The binder covers a mixed surface on a YybH family protein: the side of a helix, a pair of strands with the turn between them, and some neighboring loops. Methionines, phenylalanines and other nonpolar side chains lie there alongside polar residues and exposed backbone.

Target sequence: MPLMVKDIGPTEDVEAIRNQRRGWKDAFVAKNVEQILSYYAPGDELVSYDIMPPLEYSGLDVYRESWKNFFGAFEGSPGMDNKDLQVKCSGDIAFATNLIRLHGKMSGHDVSMWLRETCCMRKIDGKWLLVHDHVSVPMDLSNGMALTGLTPT

The starting design is a 68-residue helical minibinder: NPEDGALFLFALMARQKVNAMKGKKITDEELKSMISFIGEQVGLSPEMIEDLKEYFIKNGIDDLYKDV

Here is the predicted structure of the unmutated complex.
């Protein structure tokens, strides 16, 4: 049975959020840190949970530096694939969930990993801006190892 | 390649470790130890770990940074 994508919320808000996710991805592929940050709420509202330490990034300044460091690992453009994007919104609050595949070339090697991604947003001055995002992989509880090789079914 | 995800984590962890050194020089022995430690943590095969050691000894730690 194919998975049925089920968005919830006013059509125009769902479409705006899906457009924002596409724009974010384009900025990622371009390694454009300032364009990425333009999708986030201003000031100190952002809290982000990454797959790597630290436990959290709080605010845009530390987040900017984390993106600069991340992009410095890639030879050429990184890539991102999405699967099962679902958007749920009501009023000025929304969240989106999907699986993402980050891929590219690092230190002479092709790299690829599927992650779980959750994005949380507020509508601020007519724009849907991120206030939280979270990426993770499952862990093998028998040995404590991250399961970096899983793929969607 | 079945190790692509582990290599992804390896590269990120190695960069984070080197960044924490704040420009201090690393000896070949320290580099090999770092590669073994990180490689084992992310589940790389012993063969891949040795390949990475050879690679970075030959090409230098700067090869973790491809931004121009």

Its first helix makes most of the contacts, running from target Ser112, past Met106 and Phe70, to Pro53 and Asn69. Its third helix and C-terminal tail also touch the target. All structures and binding outcomes described here are computed predictions, and none comes from an assay. Each design is made from the current lead, the best so far, and compared with it.

## Design 1: Ala11Phe

Ala11Phe, in the binder's first helix, is predicted to strengthen binding greatly. Alanine touches only target Met106, while phenylalanine also reaches Ser107, His109 and Val111. The large ring probably buries a patch around the turn that a methyl group leaves open. Elsewhere, binder Tyr55 gains contact with target His109, and binder Lys66 with target Phe74. This design becomes the current lead.

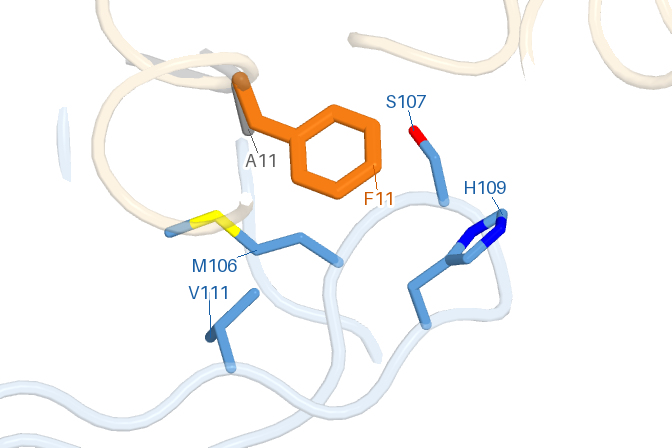
Ala11Phe, with the old side chain in gray, the new one in orange, and target Met106, Ser107, His109 and Val111 in blue. These views use one predicted model apiece and draw its polar contacts as dashes; the text goes by what most predictions agree on, which may be fewer bonds.

## Design 2: Gly5Ile and Tyr65Ser

With Gly5Ile in the first helix and Tyr65Ser in the fourth, the modelled interaction gets much weaker, and no reliable bound arrangement emerges. Binder Gly5 had formed a backbone hydrogen bond with target Ser112, while Tyr65 only grazed target Gly72. A branched side chain may obstruct that close backbone approach, though the two mutations cannot be judged separately.

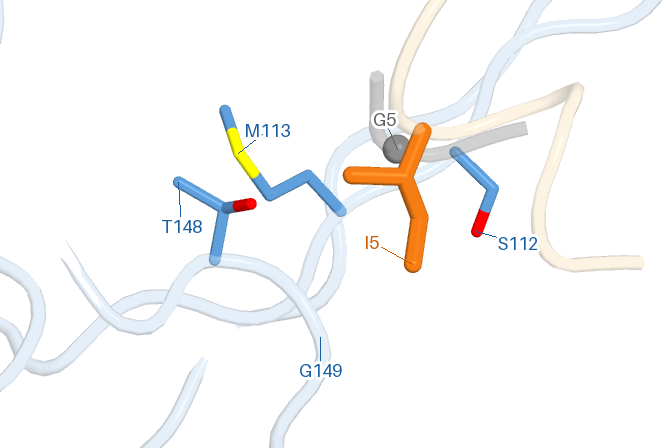
Gly5Ile beside target Ser112, Met113, Thr148 and Gly149.

## Design 3: Phe8Ile

Phe8Ile, in the first helix, is predicted to impair binding. The phenylalanine sits among target Phe70, Phe74, Leu102, Met106, Val111, Ser112 and Met113. Isoleucine loses both aromatic partners and Met106, although binder Leu12 now touches that methionine. It is nonpolar but seems too short for this pocket, so Phe8 stays.

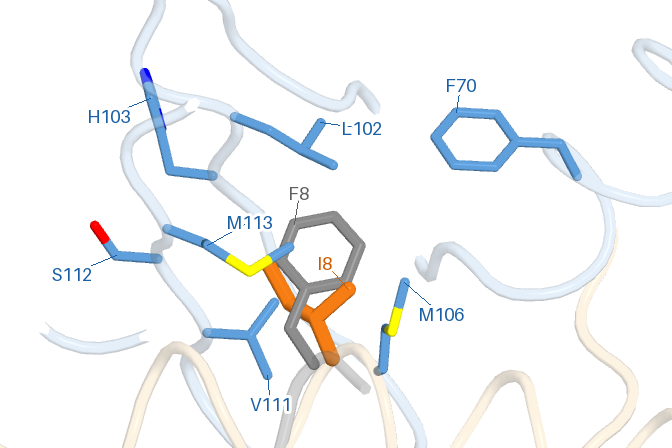
Phe8Ile among target residues including Phe70, Leu102, Met106 and Met113.

## Design 4: Phe8Tyr

At the same position, Phe8Tyr is computed to be unfavorable. Tyrosine keeps most of the pocket contacts but loses target Phe74 and Ser112. Its hydroxyl may be costly to bury in such nonpolar surroundings. New contacts from binder Asp63 to target Ser107 and from binder Val68 to target Phe71 do not make up the difference.

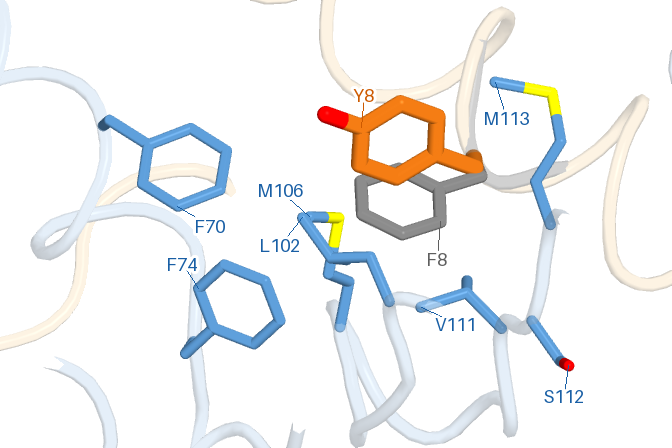
Phe8Tyr with target Phe70, Phe74, Met106, Ser112 and their neighbors.

## Design 5: Asp4Ala and Asn19Gln

Asp4Ala and Asn19Gln, at opposite ends of the first helix, are together predicted to improve binding. Neither changes partners. Ala4 still lies against target Val111 and Ser112, with a backbone hydrogen bond to the latter, and Gln19 still hydrogen bonds to target Asn69.

The differences appear elsewhere. In the binder's tail, Asp67 settles against target Lys68 and Asn69, and Val68 forms a backbone hydrogen bond with Lys68. Binder Arg15, Asp63 and Lys66 lose hydrogen bonds to target Asn69, Ser107 and Gly72, respectively. This comparison alone cannot assign the credit, and both mutations pass into the current lead.

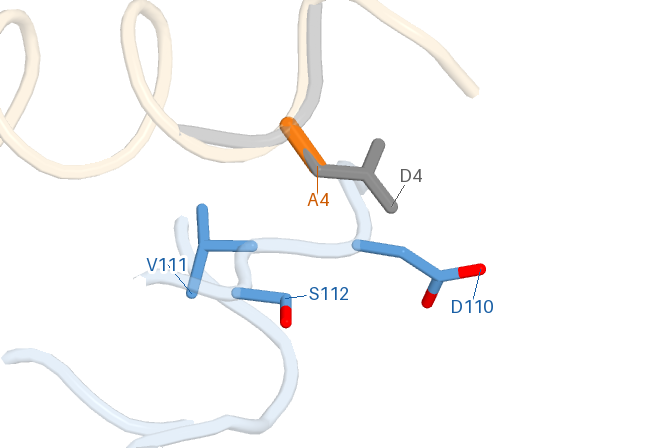
Asp4Ala next to target Asp110, Val111 and Ser112.

## Design 6: Ala4Asp

The reversal Ala4Asp is predicted to be neutral. Aspartate makes the same contacts with target Val111 and Ser112 as alanine. Because Gln19 remains, this points to Asn19Gln as the source of the previous gain, perhaps because its extra methylene lets the amide meet target Asn69 more comfortably. The current lead keeps Ala4.

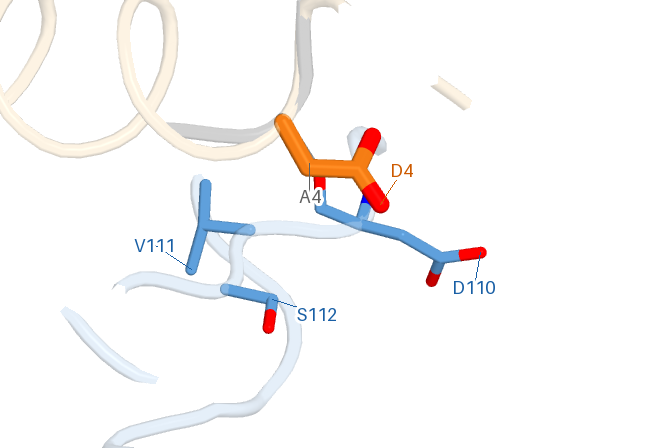
Ala4Asp alongside target Asp110, Val111 and Ser112.

## Design 7: Ala4Ser and Gln16Met

Pairing Ala4Ser with Gln16Met, both in the first helix, leaves the modelled interaction about as strong as before. Serine repeats alanine's contacts. Methionine gives up glutamine's hydrogen bond to the backbone of target Pro53, but rests against both Met52 and Pro53, so nonpolar contact may stand in for the bond. Neither mutation is kept.

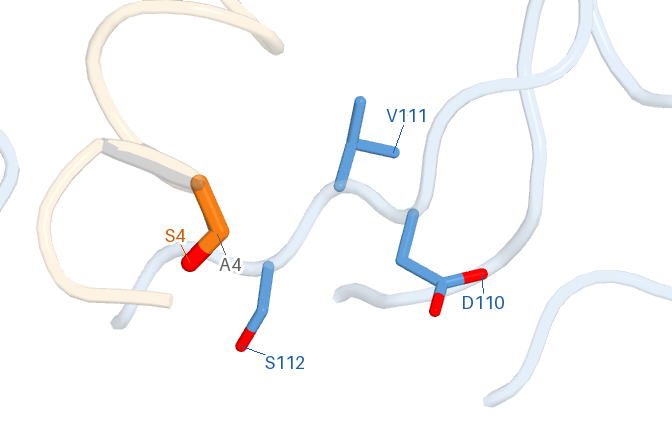
Ala4Ser near target Asp110, Val111 and Ser112.

## Design 8: Ala4Val

Ala4Val makes no appreciable difference to predicted binding and is not carried forward. Valine preserves the contacts with target Val111 and Ser112. The hydrogen bond here uses the binder's backbone, which likely explains why alanine, aspartate, serine and valine all serve.

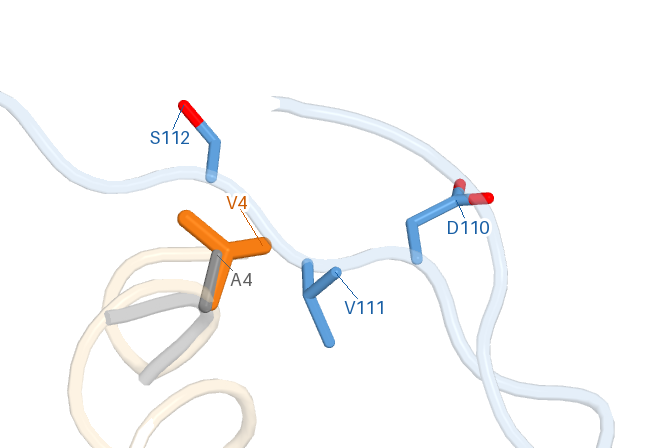
Ala4Val with target Asp110, Val111 and Ser112.

## Design 9: Phe8His and Val68Gly

Phe8His, combined with Val68Gly at the binder's C-terminus, is predicted to be strongly deleterious. The smaller, more polar histidine loses target Phe70, Phe74 and Ser112. Glycine keeps the backbone bond to target Lys68 but lacks valine's packing against Lys68 and Phe71, and binder Asp67 loses packing too. Both sites probably bury less nonpolar surface, and either could account for much of the loss.

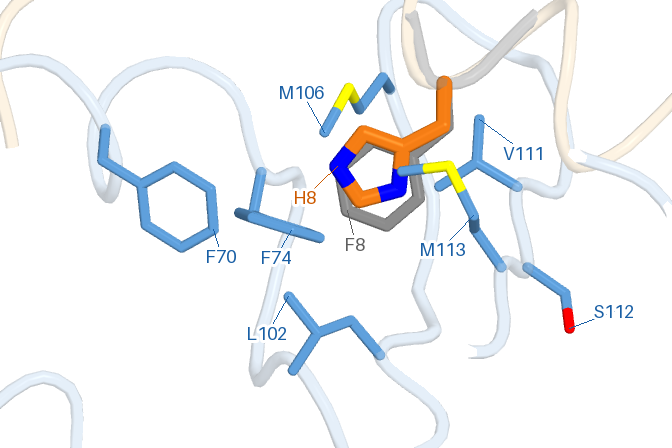
Phe8His amid target residues including Phe70, Phe74, Leu102 and Met106.

## Design 10: Phe11Arg

Phe11Arg is predicted to weaken binding sharply. The binder can no longer be placed on the target with confidence, so arginine's contacts are unknown. A flexible, charged side chain is plausibly a poor replacement for a ring covering target Met106 and Val111.

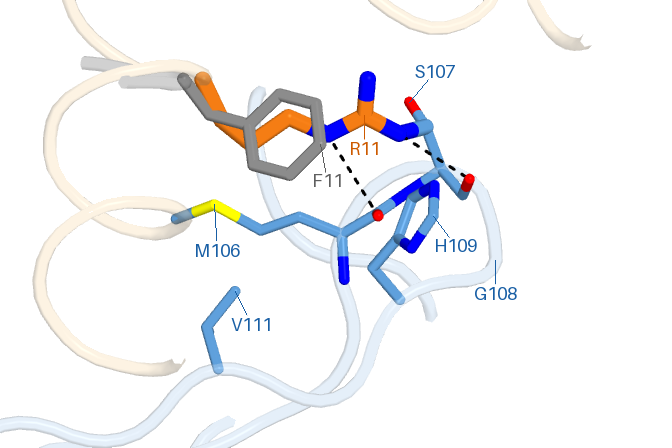
Phe11Arg by target Met106, Ser107, Gly108, His109 and Val111.

## Design 11: Leu64Asn and Asp67Ser

With Leu64Asn in the fourth helix and Asp67Ser in the tail, the modelled interaction gets weaker. Asn64 rests against target Ser107, which leucine only brushed. Ser67, however, has no stable partner, whereas aspartate touched target Lys68 and hydrogen bonded to Asn69. Binder Val68 also loses its backbone bond to Lys68. Loosening the tail may outweigh any relief from removing a negative charge near target Glu65, though Leu64Asn could contribute as well.

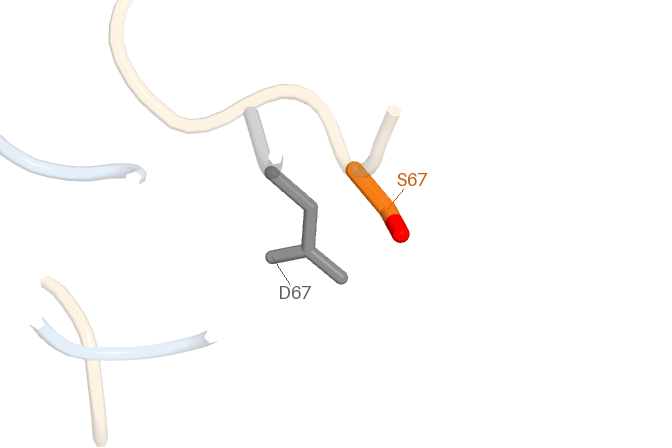
Asp67Ser, with the old binder laid onto the new pose and no target residue near enough to draw.

## Design 12: Arg15Gln

Arg15Gln, in the first helix, is computed to be unfavorable. Glutamine retains the hydrogen bond to the backbone of target Asn69 but loses contact with Ala73. The binder's tail also gives up Asp67's packing and Val68's backbone bond. Arginine's length may both cover the target helix and help seat the tail against it.

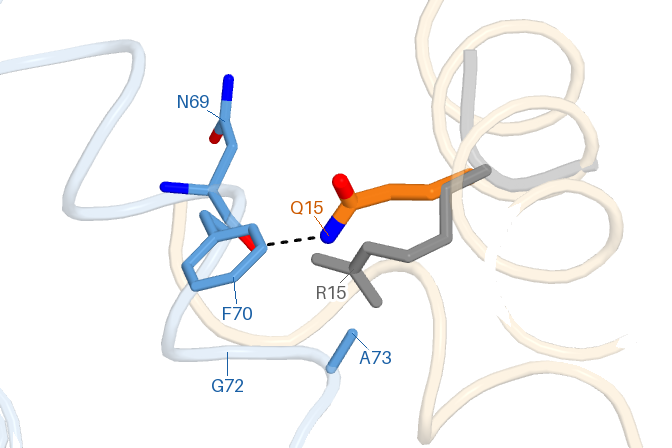
Arg15Gln beside target Asn69, Phe70, Gly72 and Ala73.

## Design 13: Phe11Tyr and Leu12Ile

The adjacent first-helix mutations Phe11Tyr and Leu12Ile are predicted to impair binding severely. Tyrosine gains a hydrogen bond to target His109 but loses Val111, while isoleucine keeps leucine's partners, target Met52 and Phe70. Binder Gln16 and Leu52 lose packing against target Met52 and His109, respectively, and binder Tyr55 loses its bond to the Ser107 backbone. The added hydroxyl, the altered branching or both may disturb a close fit. An extra hydrogen bond does not guarantee a better interface.

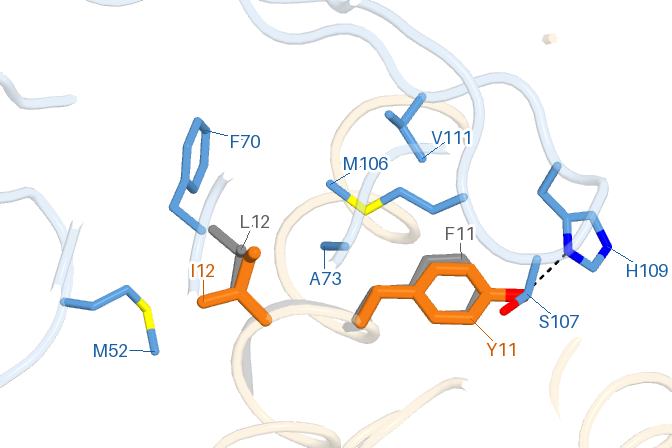
Phe11Tyr and Leu12Ile with target residues including Met52, Phe70, Met106, His109 and Val111.

## Design 14: Gln41Lys

Gln41Lys, in the second helix, is predicted to be neutral. Both side chains only skim target Met145, so the added charge probably has little to act on. The current lead is unchanged.

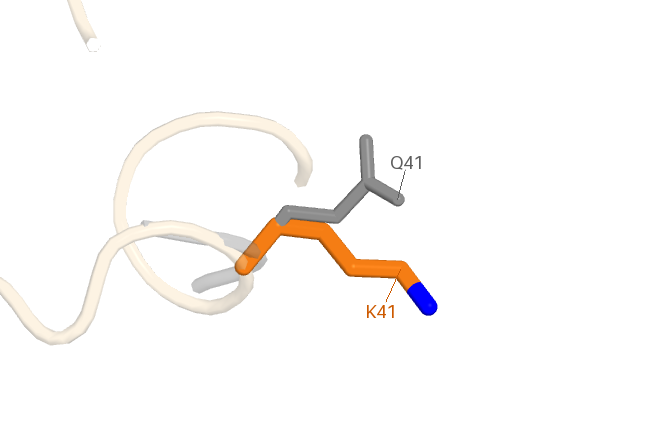
Gln41Lys, with no target residue close enough to be shown.

## Design 15: Gln16Val

Back in the first helix, Gln16Val makes the modelled interaction far weaker, leaving no trustworthy bound structure. Glutamine had reached target Met52 and the backbone of Pro53. Since methionine is tolerated without that hydrogen bond, valine's short reach or its branching next to the helix backbone is the likelier problem.

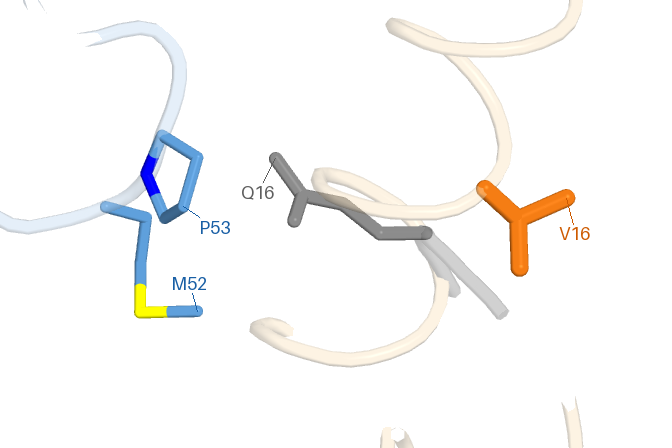
Gln16Val near target Met52 and Pro53.

## Design 16: Asp51Tyr

Asp51Tyr, in the third helix, is predicted to weaken binding. Tyrosine keeps a hydrogen bond to target His109 and adds packing against it. However, binder Leu52, Tyr55 and Gln16 lose packing against target His109, Ser107 and Met52, respectively, while binder Leu9, Leu12 and Arg15 gain contacts. The ring may displace its neighbors, but this mixed exchange does not clearly explain the result.

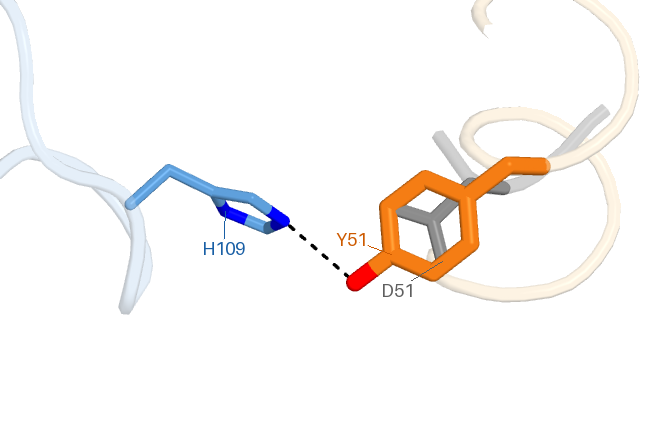
Asp51Tyr next to target His109.

## Design 17: Phe8Met and Gln16Arg

Together, Phe8Met and Gln16Arg in the first helix leave predicted binding essentially unchanged. Methionine loses target Phe70 and Phe74 but holds the rest of the pocket, including Met106, which isoleucine missed. Arginine reproduces glutamine's contacts, and binder Leu9 gains target Ile51, Met52 and Met113. A long nonpolar side chain may therefore suffice at position 8, although Arg16 or the new packing could be masking a cost. Neither mutation is kept.

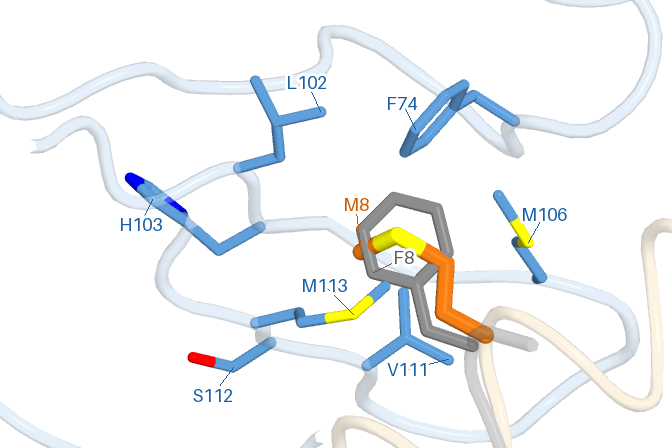
Phe8Met among target residues including Phe74, Leu102, Met106 and Met113.

## What the target wants

The best design overall is design 5, which carries Asp4Ala, Ala11Phe and Asn19Gln. It is predicted to bind far more strongly than the starting design, and its interface is modelled with confidence.

Final sequence: NPEAGALFLFFLMARQKVQAMKGKKITDEELKSMISFIGEQVGLSPEMIEDLKEYFIKNGIDDLYKDV

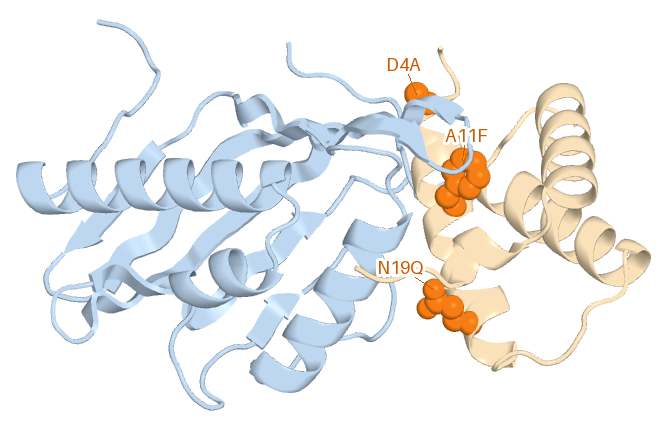
The final complex, with the target in pale blue, the binder in pale orange and the side chains that differ from the start as orange spheres.

The predictions favor a first helix with a nonpolar center. Binder Phe8 fills the pocket around target Leu102, Met106 and Met113, Phe11 covers the patch from Met106 to Val111, and Leu12 lies against Met52 and Phe70. Position 8 appears to need both reach and nonpolar character, which argues against isoleucine, tyrosine and probably histidine. At position 11, phenylalanine is strongly favored over alanine or arginine, and even the conservative pairing of Tyr11 with Ile12 is best avoided.

Around that center, the predictions favor long side chains on the binder: arginine at 15 against the target helix, glutamine at 19 for target Asn69, and glutamine at 16, where methionine and arginine also seem acceptable but valine does not. They favor aspartate over tyrosine at 51. They also support keeping Gly5 for its close backbone approach and Asp67 and Val68 to hold the tail, although that evidence comes from paired mutations. Binder positions 4 and 41 accept every replacement tried with little predicted effect.